Biochemist: The target is a histidine kinase from Spirochaetota, possibly just one domain of it: MHICIDDYLLDIVQNSFEADSSYVELAVDQTESRFTCTVRDNGKGMDAEVQKRVLDPFYTDGKKHAKRKVGLGLPFLNQACEACGGTFALHSEVGVGTTVEFSFNLAHLDAPPLGDLCATFVILLAHPLAKDFVIKRTIHTAKGSTGYRLDKQELEEVLGPLTTSGTLNLLKEYVASQEDDVRKYYVNPDAHKNKAPLSKQQEM

The starting binder is a nanobody: EVKLVESGGGLVQPGGSLRLSCAASGSLFRLFPVGWYRQTPGKQRDLVADILGLVLAFYGDSVKGRFTISRDNTKNTVYLQMNSLKPEDTAVYYCYGEDFNDKDYWGQGTQVTVSS

The predicted pose of the binder on its target:
């Protein structure tokens, strides 16, 4: 079974939707060889004891789930990150929410393949449990950064509900176009010299 | 409500070190992006370092290799370790954080002066 990075993204973000969240954020950041994901929600959260248990690869409590394609757990994600020189971190508080941060070194021989990031974004944006949901995609180079933002509420205001094949096809085309622009910047950052990088859009 | 209080600024000779601290109130600080910006008079605030997730850091080009940002959620604090300080590092350093609505929180700033 091939498990791609996008399979982990699907699993982690779906956990956030299922945590009774009214807001979920997925940030996908890429440097030259590091692919970093941060999933942040305002859901139910976990106390310190539950956090230790969900990270324990040997823990079993008899409660099963796995209606999802792969049934990935946080220990498997942690192991996949470690295997390629990546990182994993979790912080959660009951009644506040959860943040999961994970990274993969894409140059490492044991790094999982990326998969289809655009298809994954469309699946998540159209997810029935997604409410206020935002995806932030950023590429960083030595000369700056570029990226795009996908806000479910804004997209539905423009396209209508993300429930019909026609609307989903428009969304797929839009996301693919945004990702293509970012990938062109990543491959040839100097070729985009006449375009301002996104680093200044976060003026503080 | 989030309040951010910086400390650790001061006067130091070139080549010296300082450690800035930012103490935060509220549990949202632990889950959200945190960082340091700096500003000299008449210029925009420049990114020094941030942690957009939990532990992985990004740095401005002029400080990469010399500065280290870290986050200690058990102490509700973010740090900036500044080594090999140069006169051009002289600025007011601001701690910042975010919340669920992309609302930014800023500290009052702490002065760092690198002078012989």
């Amino acid at each position: 079974m091939h498990i791609c990075i996008d399979d982990y993204l699907l699993d982690i973000v779906q956990n956030s939707f299922e945590a009774d969240s009214s807001y979920v954020e997925l940030a996908v950041d890429q440097t030259e060889s590091r692919f970093t994901c941060t999933v942040r929600d305002n859901g139910k959260g976990m106390d310190a004891e539950v956090q230790k248990r969900v990270l324990d690869p040997f823990y079993t409590d008899g409660k099963k789930h796995a209606k999802r394609k792969v049934g990935l757990g946080l220990p498997f994600l942690n192991q996949a990150c470690e295997a390629c020189g990546g990182t994993f971190a979790l912080h959660s508080e009951v009644g506040v929410g959860t943040t999961v941060e994970f990274s993969f070194n894409l140059a490492h021989l044991d790094a999982p393949p990326l998969g289809d990031l655009c298809a994954t974004f469309v699946i998540l944006l159209a997810h029935p449990l997604a409410k206020d949901f935002v995806i932030k995609r950023t590429i960083h180079t030595a000369k700056g950064s570029t990226g795009y933002r996908l806000d479910k509420q804004e997209l539905e205001e423009v396209l209508g509900p993300l429930t019909t094949s026609g609307t989903l096809n428009l969304l797929k085309e839009y996301v693919a176009s945004q990702e293509d622009d970012v990938r062109k910047y990543y491959v040839n950052p100097d070729a985009h010299k006449n375009k301002a990088p996104l680093s200044k859009q976060q003026e503080m | 409500e989030v309040k951010l209080v910086e400390s650790g600024g001061g006067l130091v000779q070139p080549g010296g070190s300082l450690r800035l601290s930012c103490a935060a109130s509220g549990s949202l600080f632990r889950l959200f992006p945190v960082g340091w910006y700096r500003q000299t008079p008449g210029k925009q605030r420049d990114l020094v370092a941030d942690i957009l997730g939990l532990v992985l850091a990004f740095y401005g080009d002029s400080v990469k290799g010399r500065f280290t940002i870290s986050r200690d959620n058990t102490k509700n604090t973010v740090y900036l370790q500044m080594n090999s300080l140069k006169p051009e590092d002289t600025a007011v350093y601001y701690c910042y954080g975010e919340d669920f609505n992309d609302k930014d929180y800023w500290g009052q700033g702490t002065q760092v002066t690198v002078s012989s």

Where does it sit?

Structural biologist: Against the target's beta strands. Numbering each chain sequentially rather than by an antibody scheme, the binder's CDR1 lies over target R40 and H91, and its CDR2 runs alongside target E101. In CDR3, F100 rests by target Y23, while D102 forms salt bridges with target K136 and R149. All structures and outcomes here are computed predictions, with no experimental check.

Biochemist: Trial 1 is F100->L, in CDR3. What happens?

Structural biologist: Predicted affinity is lower. The phenylalanine lies against the target's Y23, D41 and N42, and with leucine the binder has no reliable placement. A flat ring probably covers that patch better than a smaller, branched side chain. The starting design remains the baseline.

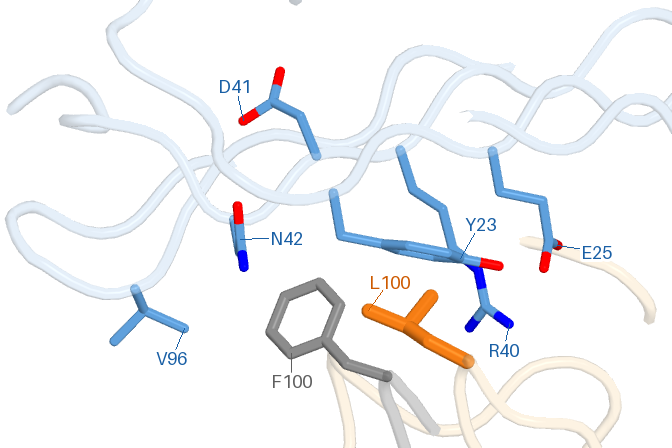
F100->L near target Y23, R40, D41 and N42, with the old side chain gray, the new one orange and target residues blue. Only one of the repeated predictions is pictured each time, with dashes for its possible hydrogen bonds; the description keeps to bonds found in a majority of the models.

Biochemist: What about its neighbor, N101->R?

Structural biologist: That also gives lower predicted affinity, so it is dropped. The asparagine has no consistent contact with the target, yet with arginine the binding mode becomes uncertain. The contacts don't explain why.

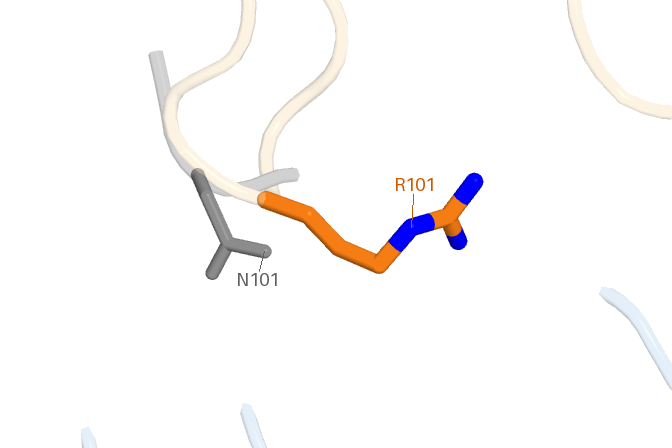
N101->R overlaid on the earlier pose, with no target residue near enough to draw.

Biochemist: And L52->W, in CDR2?

Structural biologist: Predicted affinity is much lower. L52 hydrogen bonds to the target's R40 through the backbone, and the tryptophan variant doesn't settle convincingly on the target. Tryptophan could in principle make the same bond, so I suspect its bulk is the trouble. We keep leucine.

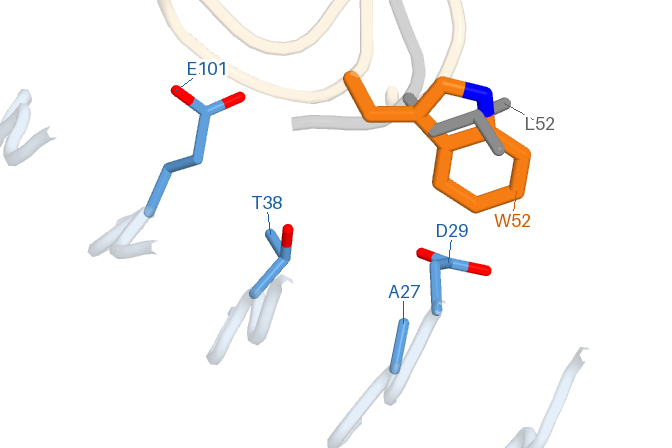
L52->W overlaid on the earlier pose, near target A27, D29, T38 and E101.

Biochemist: Trial 4 reverses a charge in CDR3 with D104->R.

Structural biologist: Predicted affinity is higher, and this becomes the baseline. The aspartate has no lasting partner, whereas arginine lies against the target's helical K200 and Q201 and hydrogen bonds to the Q201 backbone. The binder's framework R45 also picks up target M204. The longer side chain seems to bring the target's C-terminal stretch into the interface.

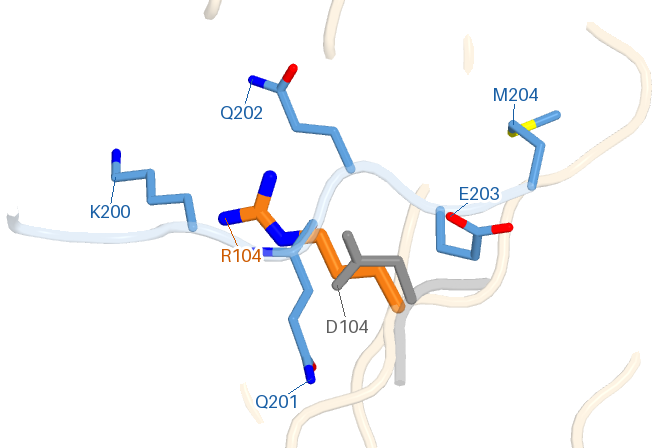
D104->R beside target K200, Q201, E203 and M204.

Biochemist: How does F100->Y fare on that baseline?

Structural biologist: It is much lower in predicted affinity and is discarded. F100 sits against the target's Y23, and adding just a hydroxyl leaves no dependable pose. Taken with the leucine result, this suggests a patch that needs a ring but can't accommodate a polar tip.

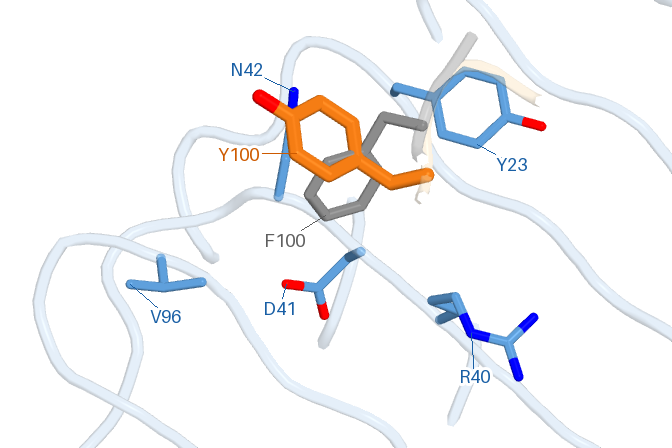
F100->Y overlaid on the earlier pose, near target Y23, R40, D41 and N42.

Biochemist: What does L54->N do in CDR2?

Structural biologist: Predicted affinity ends up far lower. L54 nestles among the target's A89, L90, H91, T99 and E101, with a backbone hydrogen bond to E101. Asparagine is similar in size but polar, and the binder's position becomes unclear. Nonpolar packing probably holds this loop against the strand, so leucine stays.

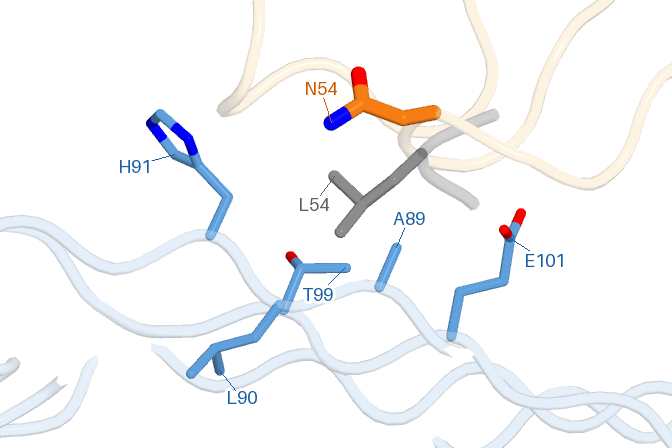
L54->N overlaid on the earlier pose, among target A89, L90, H91, T99 and E101.

Biochemist: Trial 7 is N101->R again, now alongside the binder's R104.

Structural biologist: This time predicted affinity is higher, and the mutation joins the baseline. Where asparagine has no regular partner, arginine rests on the target's Y23 and forms a salt bridge with its D132. Elsewhere, binder N73 gains contact with target H91, and binder R45 loses target M204. Only position 104 differs from trial 2, so R104 may steady the binder enough for R101 to reach its partners.

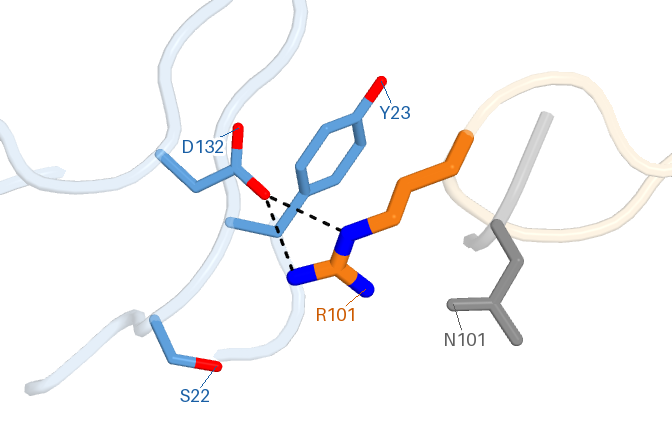
N101->R beside target S22, Y23 and D132.

Biochemist: And L54->E?

Structural biologist: Much lower predicted affinity, leaving the baseline unchanged. Leucine's packing from target A89 to H91 and on T99 and E101 gives way to an unreliable pose. As with asparagine, a polar group likely suits this spot poorly, and this one also brings negative charge near the target's E101.

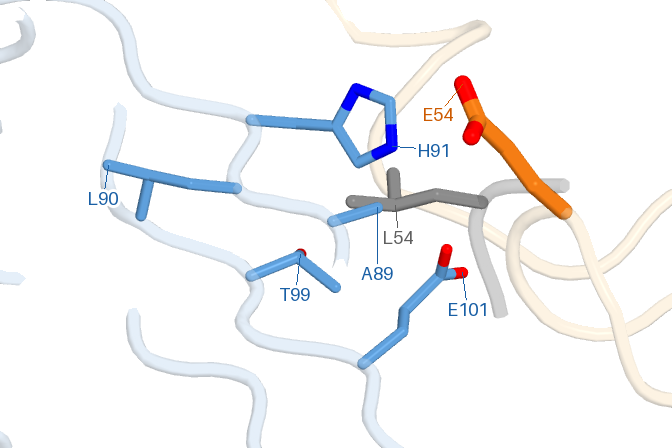
L54->E among target A89, L90, H91, T99 and E101.

Biochemist: Trial 9 combines L28->V/P33->Q/F100->I, across CDR1 and CDR3.

Structural biologist: The combination has far lower predicted affinity and is set aside. In the baseline, L28 grazes the target's V96, P33 leans on R40, and F100 covers Y23, D41 and N42. The variant has no trustworthy placement. Losing the ring at 100 fits the earlier results, but I can't divide the blame among three mutations.

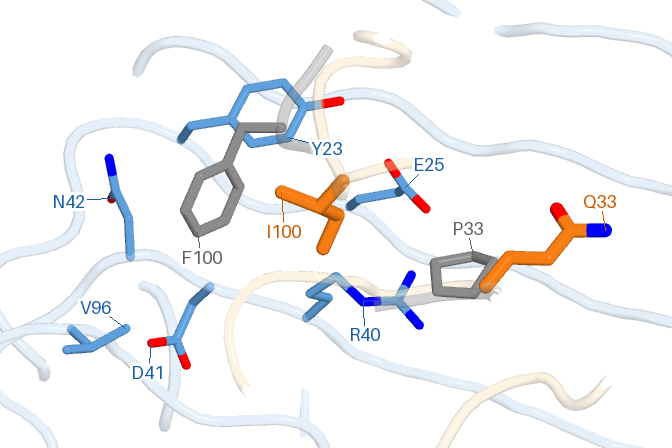
F100->I and P33->Q overlaid on the earlier pose, near target Y23, R40, D41 and N42.

Biochemist: What about F32->E/L54->Y/V55->F, across CDR1 and CDR2?

Structural biologist: Predicted affinity is again far lower, and none of them is kept. F32 lies on the target's R40, L54 occupies its patch by H91, and V55 touches A89 while making a backbone hydrogen bond to E101. With all three changed, no clear binding mode emerges. Two large rings may crowd CDR2, or the loss of the F32 ring may matter; this trial can't distinguish them.

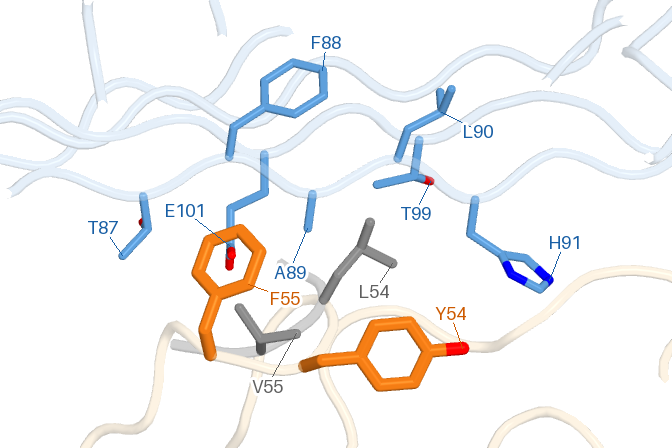
L54->Y and V55->F overlaid on the earlier pose, near target T87, A89, H91 and E101.

Biochemist: And F32->Y on its own?

Structural biologist: Predicted affinity comes out higher, so Y32 enters the baseline. Both rings lie against the target's R40, and aromatic faces generally pair well with arginine. No new contact appears to account for the gain.

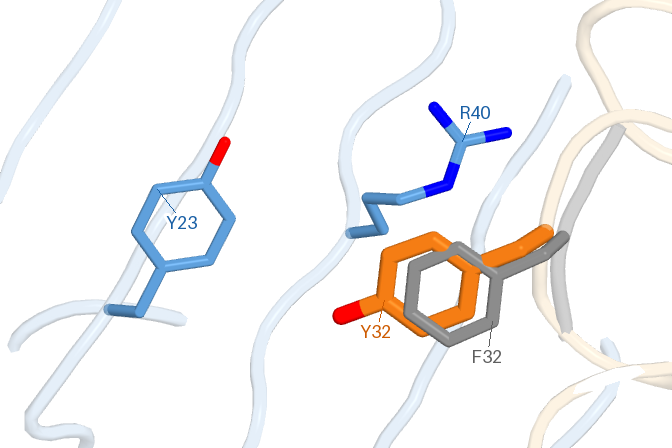
F32->Y beside target Y23 and R40.

Biochemist: Trial 12 is L31->G/V55->I/F58->I, in CDR1 and CDR2.

Structural biologist: Together they give higher predicted affinity, and all three carry forward. The pose shifts. G31 keeps the backbone hydrogen bond to the target's R40, but gives up leucine's bond to T99 and its packing on H91 and V96 through T99. I55 retains the backbone bond to target E101 and extends its packing from A89 to T87 and E101. I58 settles against target H140, which phenylalanine only brushes. Binder S27 and N73 lose target V96 and H91, respectively. A closer CDR2 fit may outweigh those losses, though no single mutation can be credited.

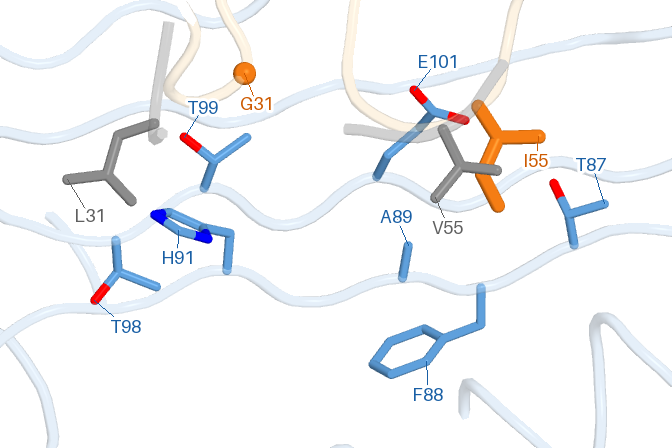
L31->G and V55->I near target T87, A89, H91, T99 and E101.

Biochemist: What happens with P33->W, in CDR1?

Structural biologist: Predicted affinity is much lower, so proline stays. It makes only slight contact with the target's R40 here, yet tryptophan leaves the pose unresolved. Proline may matter for shaping the loop, or there may be too little room for a large ring.

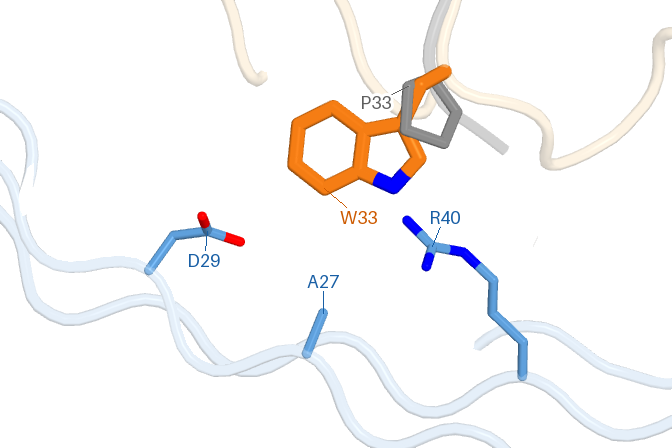
P33->W overlaid on the earlier pose, near target A27, D29 and R40.

Biochemist: Trial 14 is R30->V/G31->W/Y96->Q, in CDR1 and CDR3.

Structural biologist: That set is lower in predicted affinity, and the baseline stands. The pose moves, and W31 lies on the target's H91, V96 and T99, but glycine's backbone bond to R40 is gone. V30 loses arginine's contact with target H91, and Q96 loses tyrosine's light touch on target K200. The new packing apparently doesn't repay the combined losses.

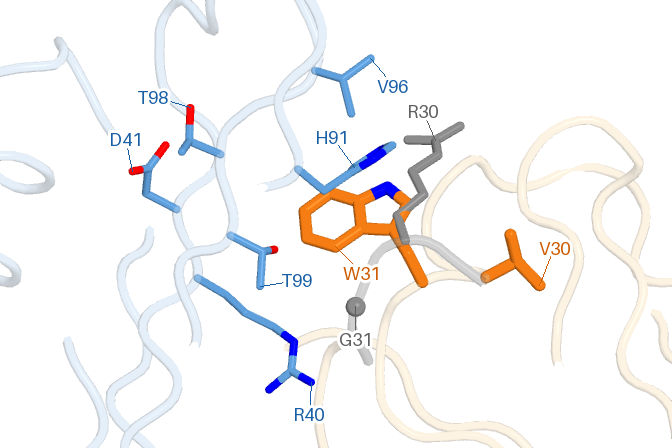
G31->W and R30->V near target R40, H91, V96 and T99.

Biochemist: And R30->H/Y32->F/R104->H, in the same two loops?

Structural biologist: Predicted affinity is higher, making this the new baseline. H30 still lies on the target's H91, and the restored F32 still lies on R40. In the previous baseline R104 forms a salt bridge with target E203; histidine replaces that with a hydrogen bond and packing. The unchanged binder F29 gains contacts with target H91, E93 and V96, perhaps because CDR1 settles differently. Since tyrosine is favored at 32 in trial 11, the reversion itself need not be helping.

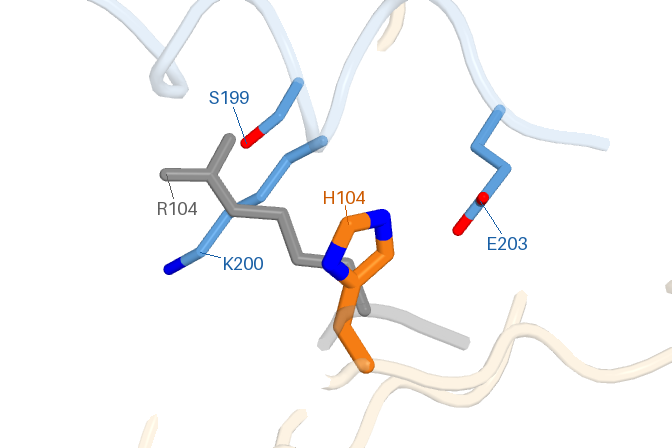
R104->H near target S199, K200 and E203.

Biochemist: Which design is best overall?

Structural biologist: The one from trial 15, with a confidently modelled interface and much higher predicted affinity than the start. It carries R30->H/L31->G/V55->I/F58->I/N101->R/D104->H: EVKLVESGGGLVQPGGSLRLSCAASGSLFHGFPVGWYRQTPGKQRDLVADILGLILAIYGDSVKGRFTISRDNTKNTVYLQMNSLKPEDTAVYYCYGEDFRDKHYWGQGTQVTVSS

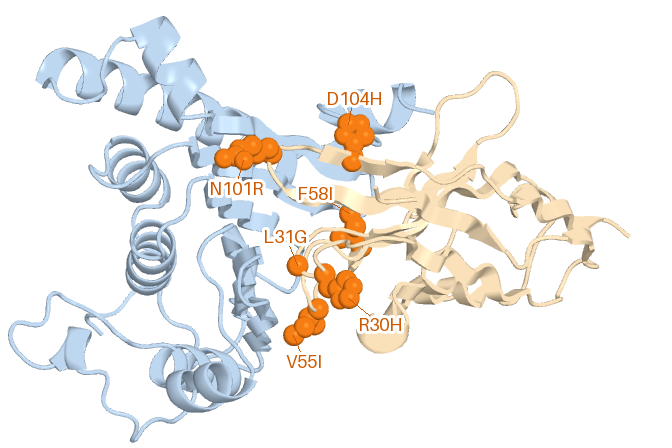
The final complex, with the target pale blue, the binder pale orange and side chains that differ from the start as orange spheres.

Biochemist: So what does this target want from a binder?

Structural biologist: The predictions favor a CDR2 whose backbone hydrogen bonds to the target's E101 and R40, with medium-sized aliphatic side chains: leucine at 52 and 54, and isoleucine at 55 and 58 as part of a joint change. In CDR1, they favor phenylalanine or tyrosine at 32 and proline at 33 against target R40, and a backbone bond to it from 31, with F29 covering the area around target H91.

In CDR3, they favor phenylalanine at 100 against target Y23, and arginine at 101 reaching target D132, though only once D104 is replaced. Position 104 does best with arginine or histidine meeting the target's C-terminal stretch, which the binder's Y37, D50, E98 and W106 also hold at K200. D102 retains its salt bridges to target K136 and R149, but is never varied.

The predictions argue against polar or acidic side chains at 54, tryptophan at 33 or 52, and replacing F100, even with tyrosine.